# Shaping a minibinder against a bacterial regulatory protein

Our target was a bacterial regulatory protein.

Target sequence: MSDERTGGLSPLLNVGFYNFVLTDKVVALVRSDSAPIKRLIQQLRREGTRLIDATQGRRTRCVVFLSSGQVVLSALTQETLAKRLLRASAVLETAEEELETLASEEGDGV

Starting binder sequence: QDFFDEIYNILSNVKQFDSPEGAKFFLKNLLKNIKKEYKKLKKKSSKKEVKILKKKYKRFKIIIELGLEQVEEEEQ

Folding the sequences together gives this model.
């Protein structure tokens, strides 16, 4: 049984140009190069309430869907964002395994 | 809610910054504040409570440090 839930914090994901979301809020990463996705982006721009533009005017390469219903436009590729998610999760898992080992040997070593 | 819950709530919203300096300042300030709070709570807590607290502190620290690394990657 894992007890790694600590207030619900998941790794941070930089979705481009210093825009951050928690990874557990990400529902989907979708490439932005299809006509349906481009039409969705235009609809979101007309609504004006759900869209977060993280591109700083560069070409959108990935659309990030959040559990809040907000949608983030990123100039980073889907591959780059996925790699960041995987790396953050791996580093956290390794660090938590080390903490579990230290805790069983000695209790508290801060 | 405790201090770490407040940090979680802050981070649960999309965080947007105008510059790498602003993002780094925000994240470094979070690191400073969680360290201060950890030290304060440690003094008030039993050994058993400190073990749980240390695990929470370390998780937040690692996550924020990885966020800083991601900012530095984009400064290129």
């Amino acid at each position: 049984m894992s007890d790694e839930r600590t207030g619900g914090l998941s790794p941070l994901l930089n979705v481009g140009f210093y825009n951050f979301v928690l990874t557990d809020k990400v529902v989907a990463l979708v490439r932005s190069d299809s006509a349906p996705i481009k039409r969705l982006i235009q609809q979101l721009r007309r609504e004006g309430t759900r869209l977060i533009d993280a591109t700083q005017g560069r070409r959108t390469r990935c659309v990030v869907f959040l559990s809040s219903g907000q949608v983030v436009l990123s100039a980073l590729t889907q591959e780059t964002l996925a790699k960041r998610l995987l790396r953050a999760s791996a580093v956290l898992e390794t660090a938590e395994e080390e903490l579990e080992t230290l805790a069983s040997e000695e209790g508290d070593g801060v | 809610q405790d201090f770490f819950d407040e940090i979680y709530n802050i981070l649960s919203n999309v965080k947007q910054f105008d510059s790498p300096e602003g993002a780094k300042f925000f994240l470094k300030n979070l690191l400073k504040n969680i360290k201060k709070e950890y030290k304060k709570l440690k003094k008030k807590s039993s050994k058993k409570e400190v073990k749980i607290l240390k695990k929470k502190y370390k998780r937040f620290k690692i996550i924020i440090e990885l966020g800083l690394e991601q900012v530095e990657e984009e400064e290129q």

Every effect you will meet here rests on a computed assessment of a predicted interface, so neither the structures nor the outcomes were measured.

## 1. K51W and R59H

The first variant put K51W and R59H into the binder's third helix, and the result was a predicted loss. Tryptophan simply took over the lysine's contact with target A103. Histidine kept the arginine's hydrogen bond to the target's L9 backbone and its packing against L92, and also reached T6, but the salt bridge to E96 disappeared. Losing hold of that glutamate may have mattered, though we could not separate the two mutations. We stayed with the starting design.

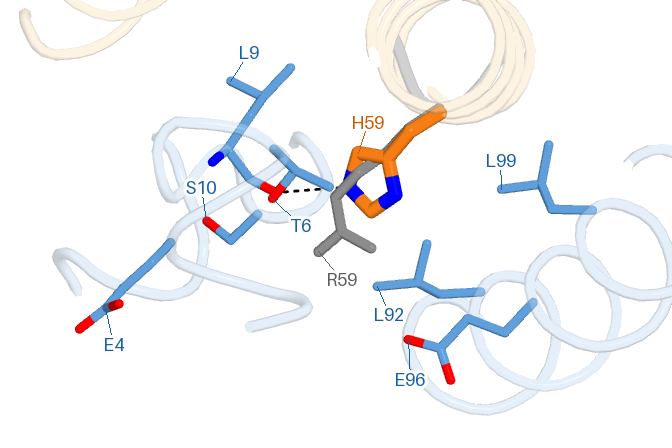
R59H near target T6, L9, L92 and E96, with the old side chain in gray, the new one in orange and the target's residues in blue. Each close-up shows one of several predicted models, with close polar atoms joined by dashes; a bond that most other predictions lack is treated as absent in the text.

## 2. P20A

Next came P20A, in the binder's second helix, and it was predicted to strengthen binding. Both proline and alanine lay against target Y18. Elsewhere, binder L27 lost its packing with target F20, and binder E74 its hydrogen bond to target N14, so the contacts did not explain the gain. Alanine may simply have suited the local backbone better. This became the best design so far.

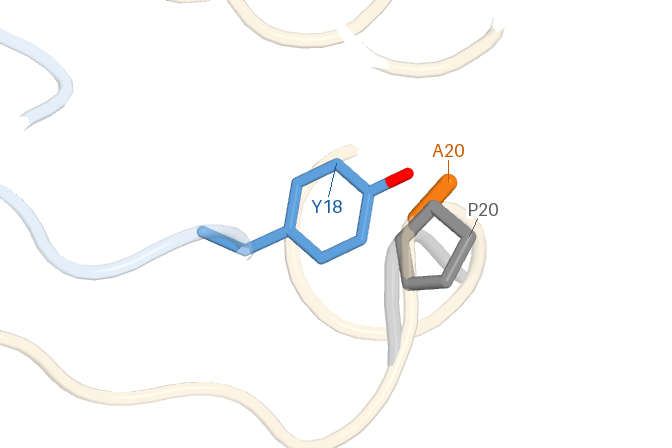
P20A beside target Y18.

## 3. L11F, N13Q and K15L

On that background, L11F in the first helix arrived with N13Q and K15L in the following loop, and the combination was computed to be unfavorable. Phenylalanine kept the leucine's contacts with target L9 and L22 and added L12. Binder position 13 still only grazed target F20, while position 15 kept its backbone hydrogen bond to that residue. Nothing there accounted for the loss, and the variant was dropped.

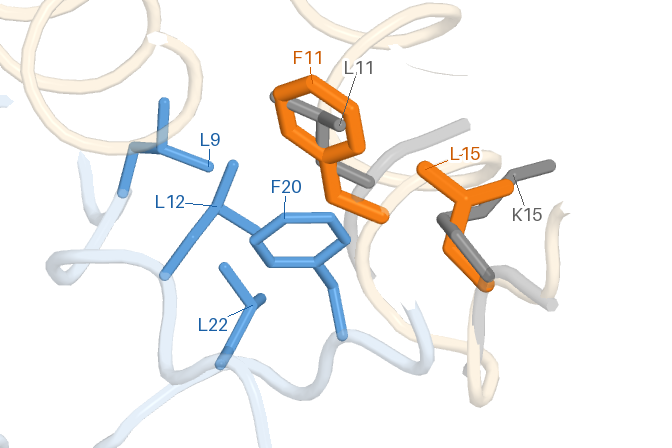
L11F and K15L with target L9, L12, F20 and L22.

## 4. K58L and I63V

Two mutations in the third helix, K58L and I63V, gave a predicted gain over the best design so far. Leucine rested on target L99, as lysine had, and the smaller valine kept all of isoleucine's partners: target L9, S10, P11, L12 and L92. A plausible reading is that a wholly nonpolar side chain made a better neighbor for target L99, but neither mutation was tried alone. Both were carried forward with P20A.

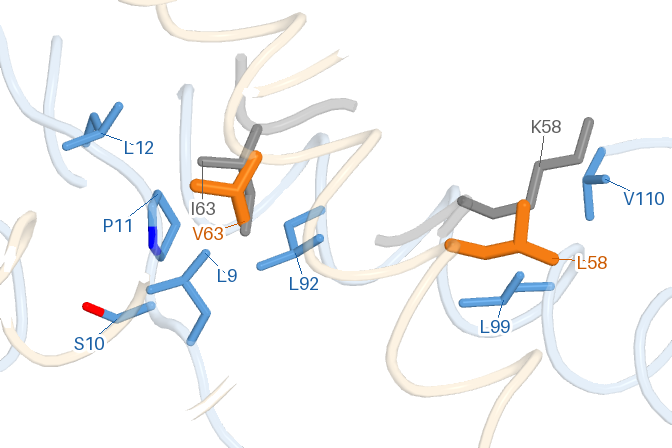
K58L and I63V among target L9, S10, P11, L12, L92 and L99.

## 5. K42D

Reversing a charge in the second helix with K42D was predicted to be damaging. The lysine had formed a salt bridge with target D108, whereas aspartate found no lasting partner. That end of the target is rich in acidic residues, so the mutation probably traded an attraction for an unwelcome negative charge. We kept the lysine.

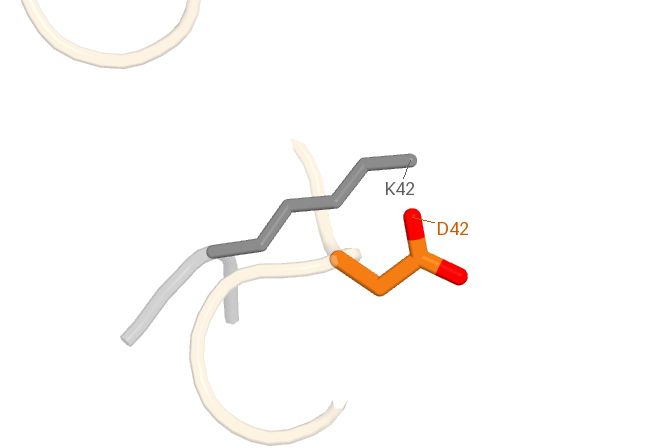
K42D, with the old binder overlaid on the new pose and no target residue near enough to draw.

## 6. F17V, K51I and E73Q

This variant combined F17V in the loop with K51I and E73Q in the third helix, and the predicted effect was strongly negative. Valine preserved the backbone hydrogen bond to target Y18 but lost the ring's packing against target Y18 and F20. Glutamine gave up the salt bridge to target R87, while isoleucine settled against target A103, which lysine had only brushed. Stripping contact from the two aromatic residues was a likely cost, although the lost charge may have contributed. None of these mutations was kept.

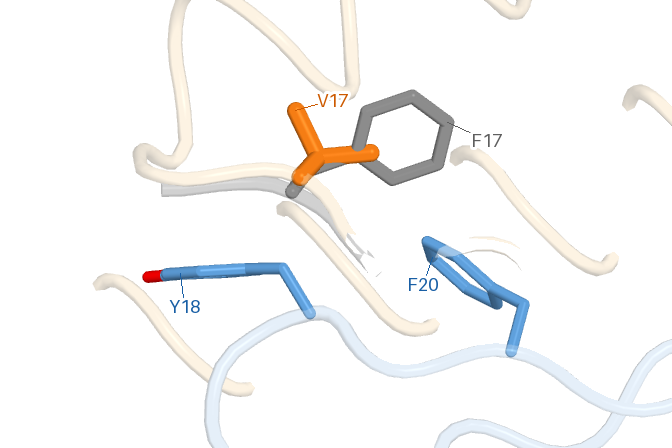
F17V next to target Y18 and F20.

## 7. K15F and E73D

Pairing K15F with E73D produced a large predicted loss. In the loop, phenylalanine retained the backbone hydrogen bond to target F20 and added packing with target L12 and F20, but neighboring binder Q16 came away from target I52. In the helix, the shorter aspartate no longer reached target R87. The ring may have disturbed the loop, or the missing salt bridge may have hurt in this setting. We could not tell which, and the best design so far stood.

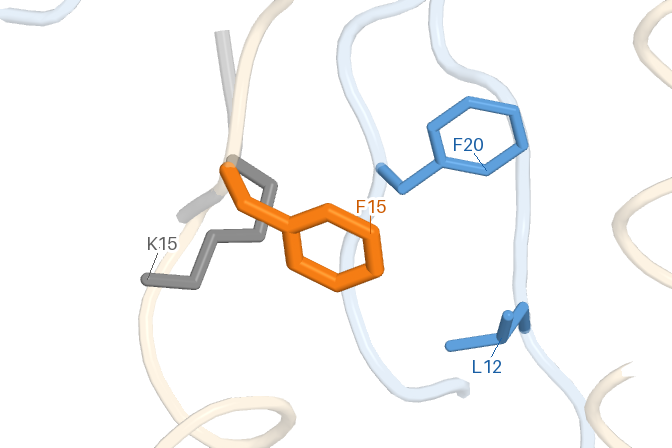
K15F alongside target L12 and F20.

## 8. Q70E

On its own, Q70E in the binder's third helix was predicted to weaken binding. Glutamine had hydrogen-bonded to the backbone of target L12 and N14 and packed against N14 and F20. Glutamate kept only the bond to N14, and binder V63 also lost touch with target L12. Think about the chemistry: an amide can both donate and accept hydrogen bonds, but a carboxylate can only accept. This stretch of target backbone apparently called for both, and glutamine stayed.

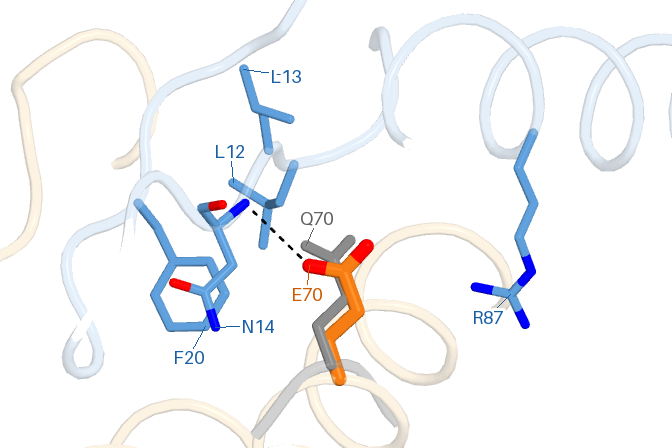
Binder Q70E with target L12, L13, N14 and F20.

## 9. F17Y and A23G

F17Y in the loop, together with A23G in the second helix, was computed to be unfavorable. Binder position 23 hardly met target Y18 either way, but the loop changed partners. Tyrosine lost phenylalanine's contacts with target Y18 and F20, and its backbone bonded to target N19 and Q56 instead. The hydrogen bonds from binder K15 to target F20 and from binder Q16 to target N19 went too. Either the added hydroxyl or the flexible glycine could have prompted that shift, and both were discarded.

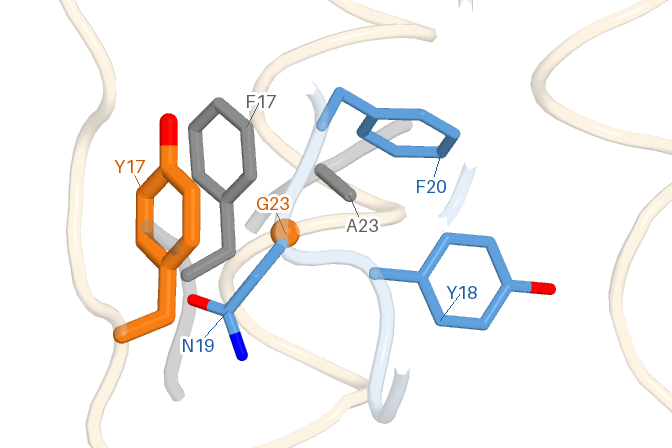
F17Y and A23G near target Y18, N19 and F20.

## 10. F17L and R59H

The pair F17L and R59H was predicted to be tolerated, with essentially no change. Leucine stopped packing against target Y18 but kept the backbone bond to it and, unlike valine or tyrosine, still lay against target F20. Histidine held on to the target's L9 backbone and this time replaced the salt bridge to E96 with a hydrogen bond. So each may have preserved enough of the original interaction, unless their effects offset one another. The best design so far was unchanged.

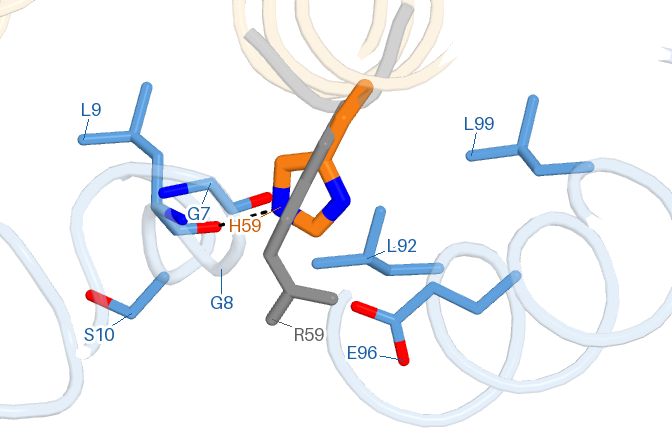
R59H among target G7, L9, L92 and E96.

## 11. K15I, R59E and G67L

Bringing together K15I, R59E and G67L was predicted to be severely damaging. The binder could no longer be placed reliably, so we had only the old contacts to reason from. Binder K15 had bonded to target F20 through its backbone, which isoleucine could in principle also do. Glutamate, however, put a negative charge where arginine had paired with target E96, and leucine added bulk where glycine had skimmed target L12 and F20. Repulsion and crowding were both plausible, and the variant was set aside.

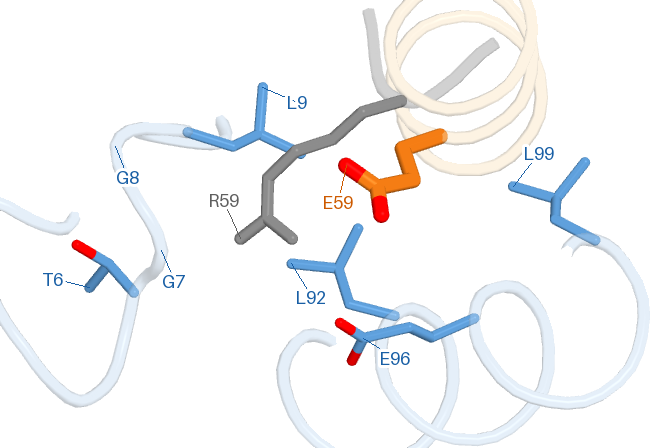
R59E with target L9, L92, E96 and L99.

## 12. L27F

A single mutation in the second helix, L27F, was predicted to be advantageous. Leucine had scarcely reached target L12, whereas phenylalanine packed against both L12 and F20. Binder L11 also picked up a contact with target L12. The larger ring seems to have filled spare room over this hydrophobic patch. L27F joined P20A, K58L and I63V in the best design so far.

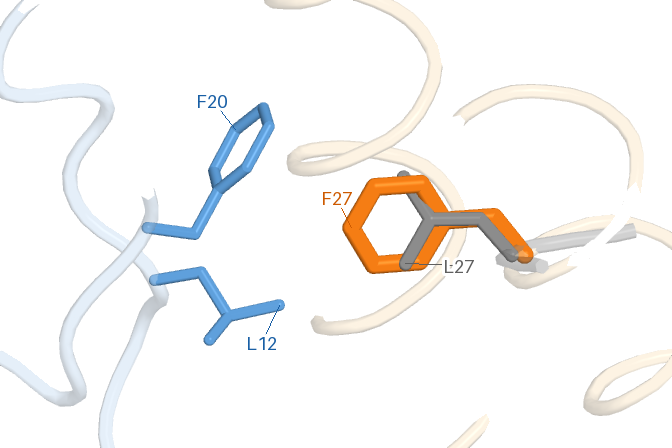
L27F facing target L12 and F20.

## 13. V14P

For V14P in the binder's loop, the predicted effect was neutral. Proline kept valine's packing with target V21 and I52 and also touched the target's Q70. Meanwhile, binder E73 lost its salt bridge to target R87 at no net cost, which should make us wary of blaming that bridge alone for variants 6 and 7. This variant was not adopted.

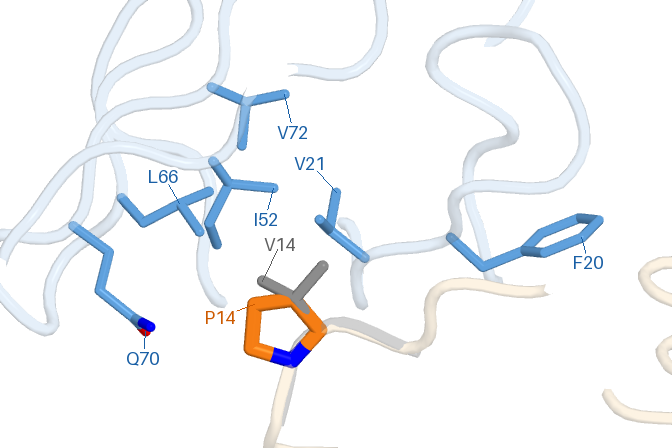
V14P near target V21, I52 and Q70.

## 14. R59K

Exchanging one positive residue for another, R59K left predicted binding about where it was. Lysine kept the salt bridge to target E96, the hydrogen bond to the L9 backbone and the packing with L92, though it lost arginine's bond to the target's G7 backbone. That fitted the idea that a polar link to E96 mattered more than which residue supplied it. Arginine remained.

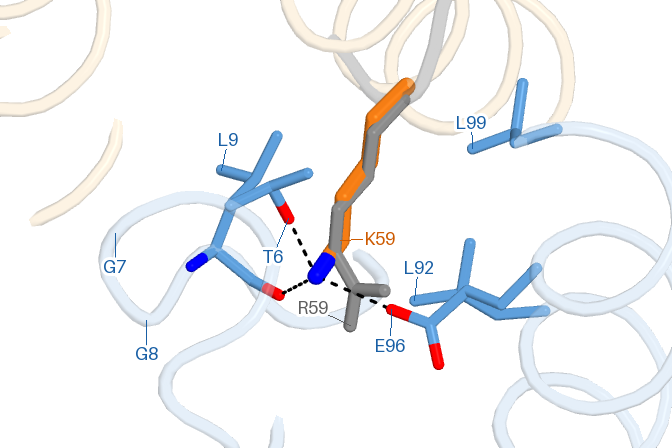
R59K surrounded by target T6, G7, L9, L92 and E96.

## 15. V14P, K15L and I52K

Here V14P and K15L in the loop came with I52K in the third helix, and the set was computed to be favorable. Proline again touched target V21, I52 and Q70. Leucine kept lysine's backbone bond to target F20 and added packing against it, while binder position 52 had no stable contact before or after. Next door, binder K51 gained contacts with target A103 and S104.

It is tempting to credit the leucine, since V14P alone had been neutral. But K15L had also been part of a predicted loss in variant 3, and I52K could have acted indirectly, for instance by adding positive charge near an acidic region of the target. All three entered the best design so far.

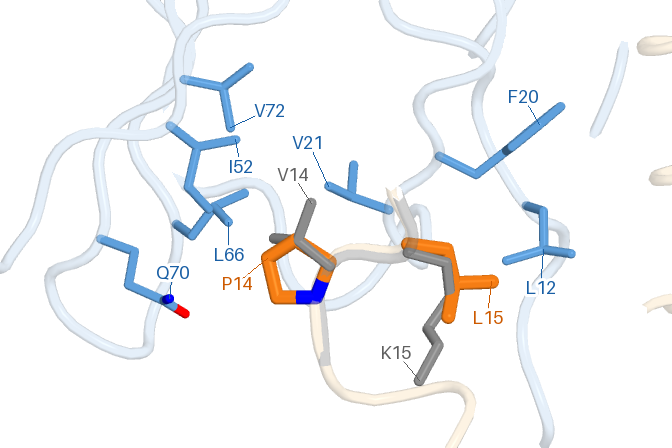
V14P and K15L with target F20, V21, I52 and Q70.

## 16. K61H

K61H, in the third helix, was predicted to be tolerated, bringing neither gain nor loss. Lysine had made only glancing contact with target V110, and histidine made none that persisted. This position apparently contributed little, and the mutation was not retained.

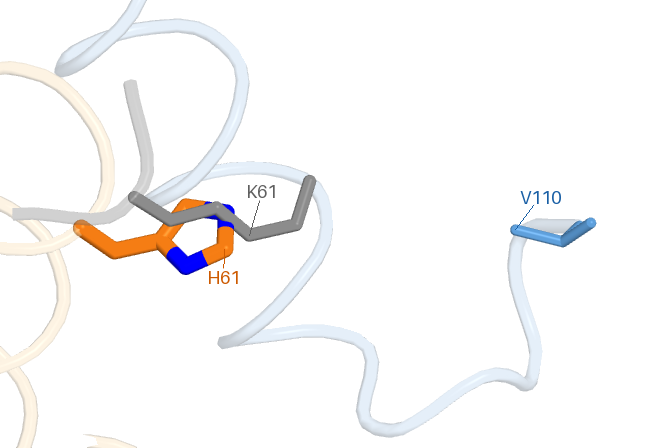
K61H near target V110.

## 17. K47I

With K47I, early in the third helix, there was no appreciable predicted change. The salt bridge to target E106 vanished, and isoleucine found nothing to replace it. A charge pair on a target loop, if exposed to water, may have been worth little. Notice that this mutation only removed a charge, whereas K42D had reversed one. The lysine stayed.

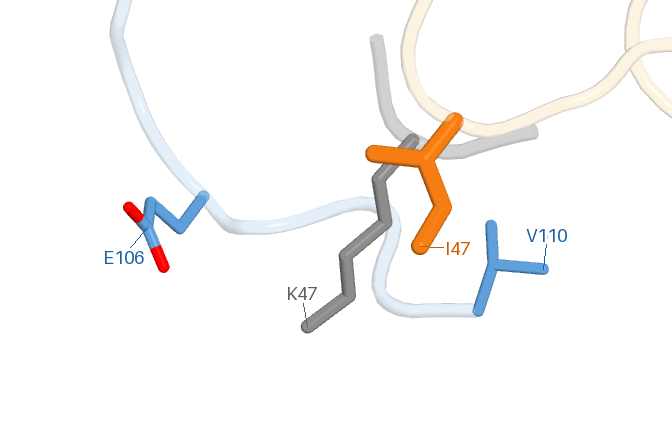
K47I with target E106 and V110.

## What this target wants from a binder

The overall best was variant 15, carrying V14P, K15L, P20A, L27F, I52K, K58L and I63V. It showed a large predicted gain over the start, and its interface was modelled with confidence.

Final binder sequence: QDFFDEIYNILSNPLQFDSAEGAKFFFKNLLKNIKKEYKKLKKKSSKKEVKKLKKKYLRFKIVIELGLEQVEEEEQ

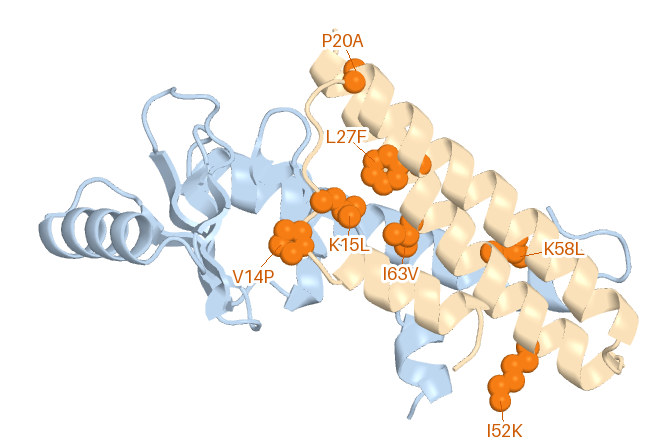
The whole final complex, with the target in pale blue, the binder in pale orange and the side chains that differ from the start as orange spheres.

So what should you take away? First, the predictions favored nonpolar cover for the target's L12, Y18 and F20. Phenylalanine at binder position 27 was advantageous by itself, as was alanine at 20. Position 17 seemed to need a hydrophobic side chain that reached target F20, either phenylalanine or, in one combination, leucine. The binder's loop lay along this patch, held by backbone hydrogen bonds from positions 15 and 17, with P14 and L15 favored as part of a set.

Second, they favored a third helix that matched its partners' chemistry. That meant glutamine at binder position 70 for the target's L12 and N14 backbone, and arginine or lysine at 59 for target E96, with histidine a less dependable option. Nonpolar binder L58 and V63, favored together, covered target L99 and the surface around L9 and L92.

Finally, the predictions argued against acidic residues at binder positions 42 and 70. With less certainty, because the mutations came in groups, they also disfavored glutamate at 59, valine or tyrosine at 17, phenylalanine at 15, leucine at 67 and replacing the glutamate at 73. The binder's lysines at 47 and 61, by contrast, could each be exchanged with little predicted effect.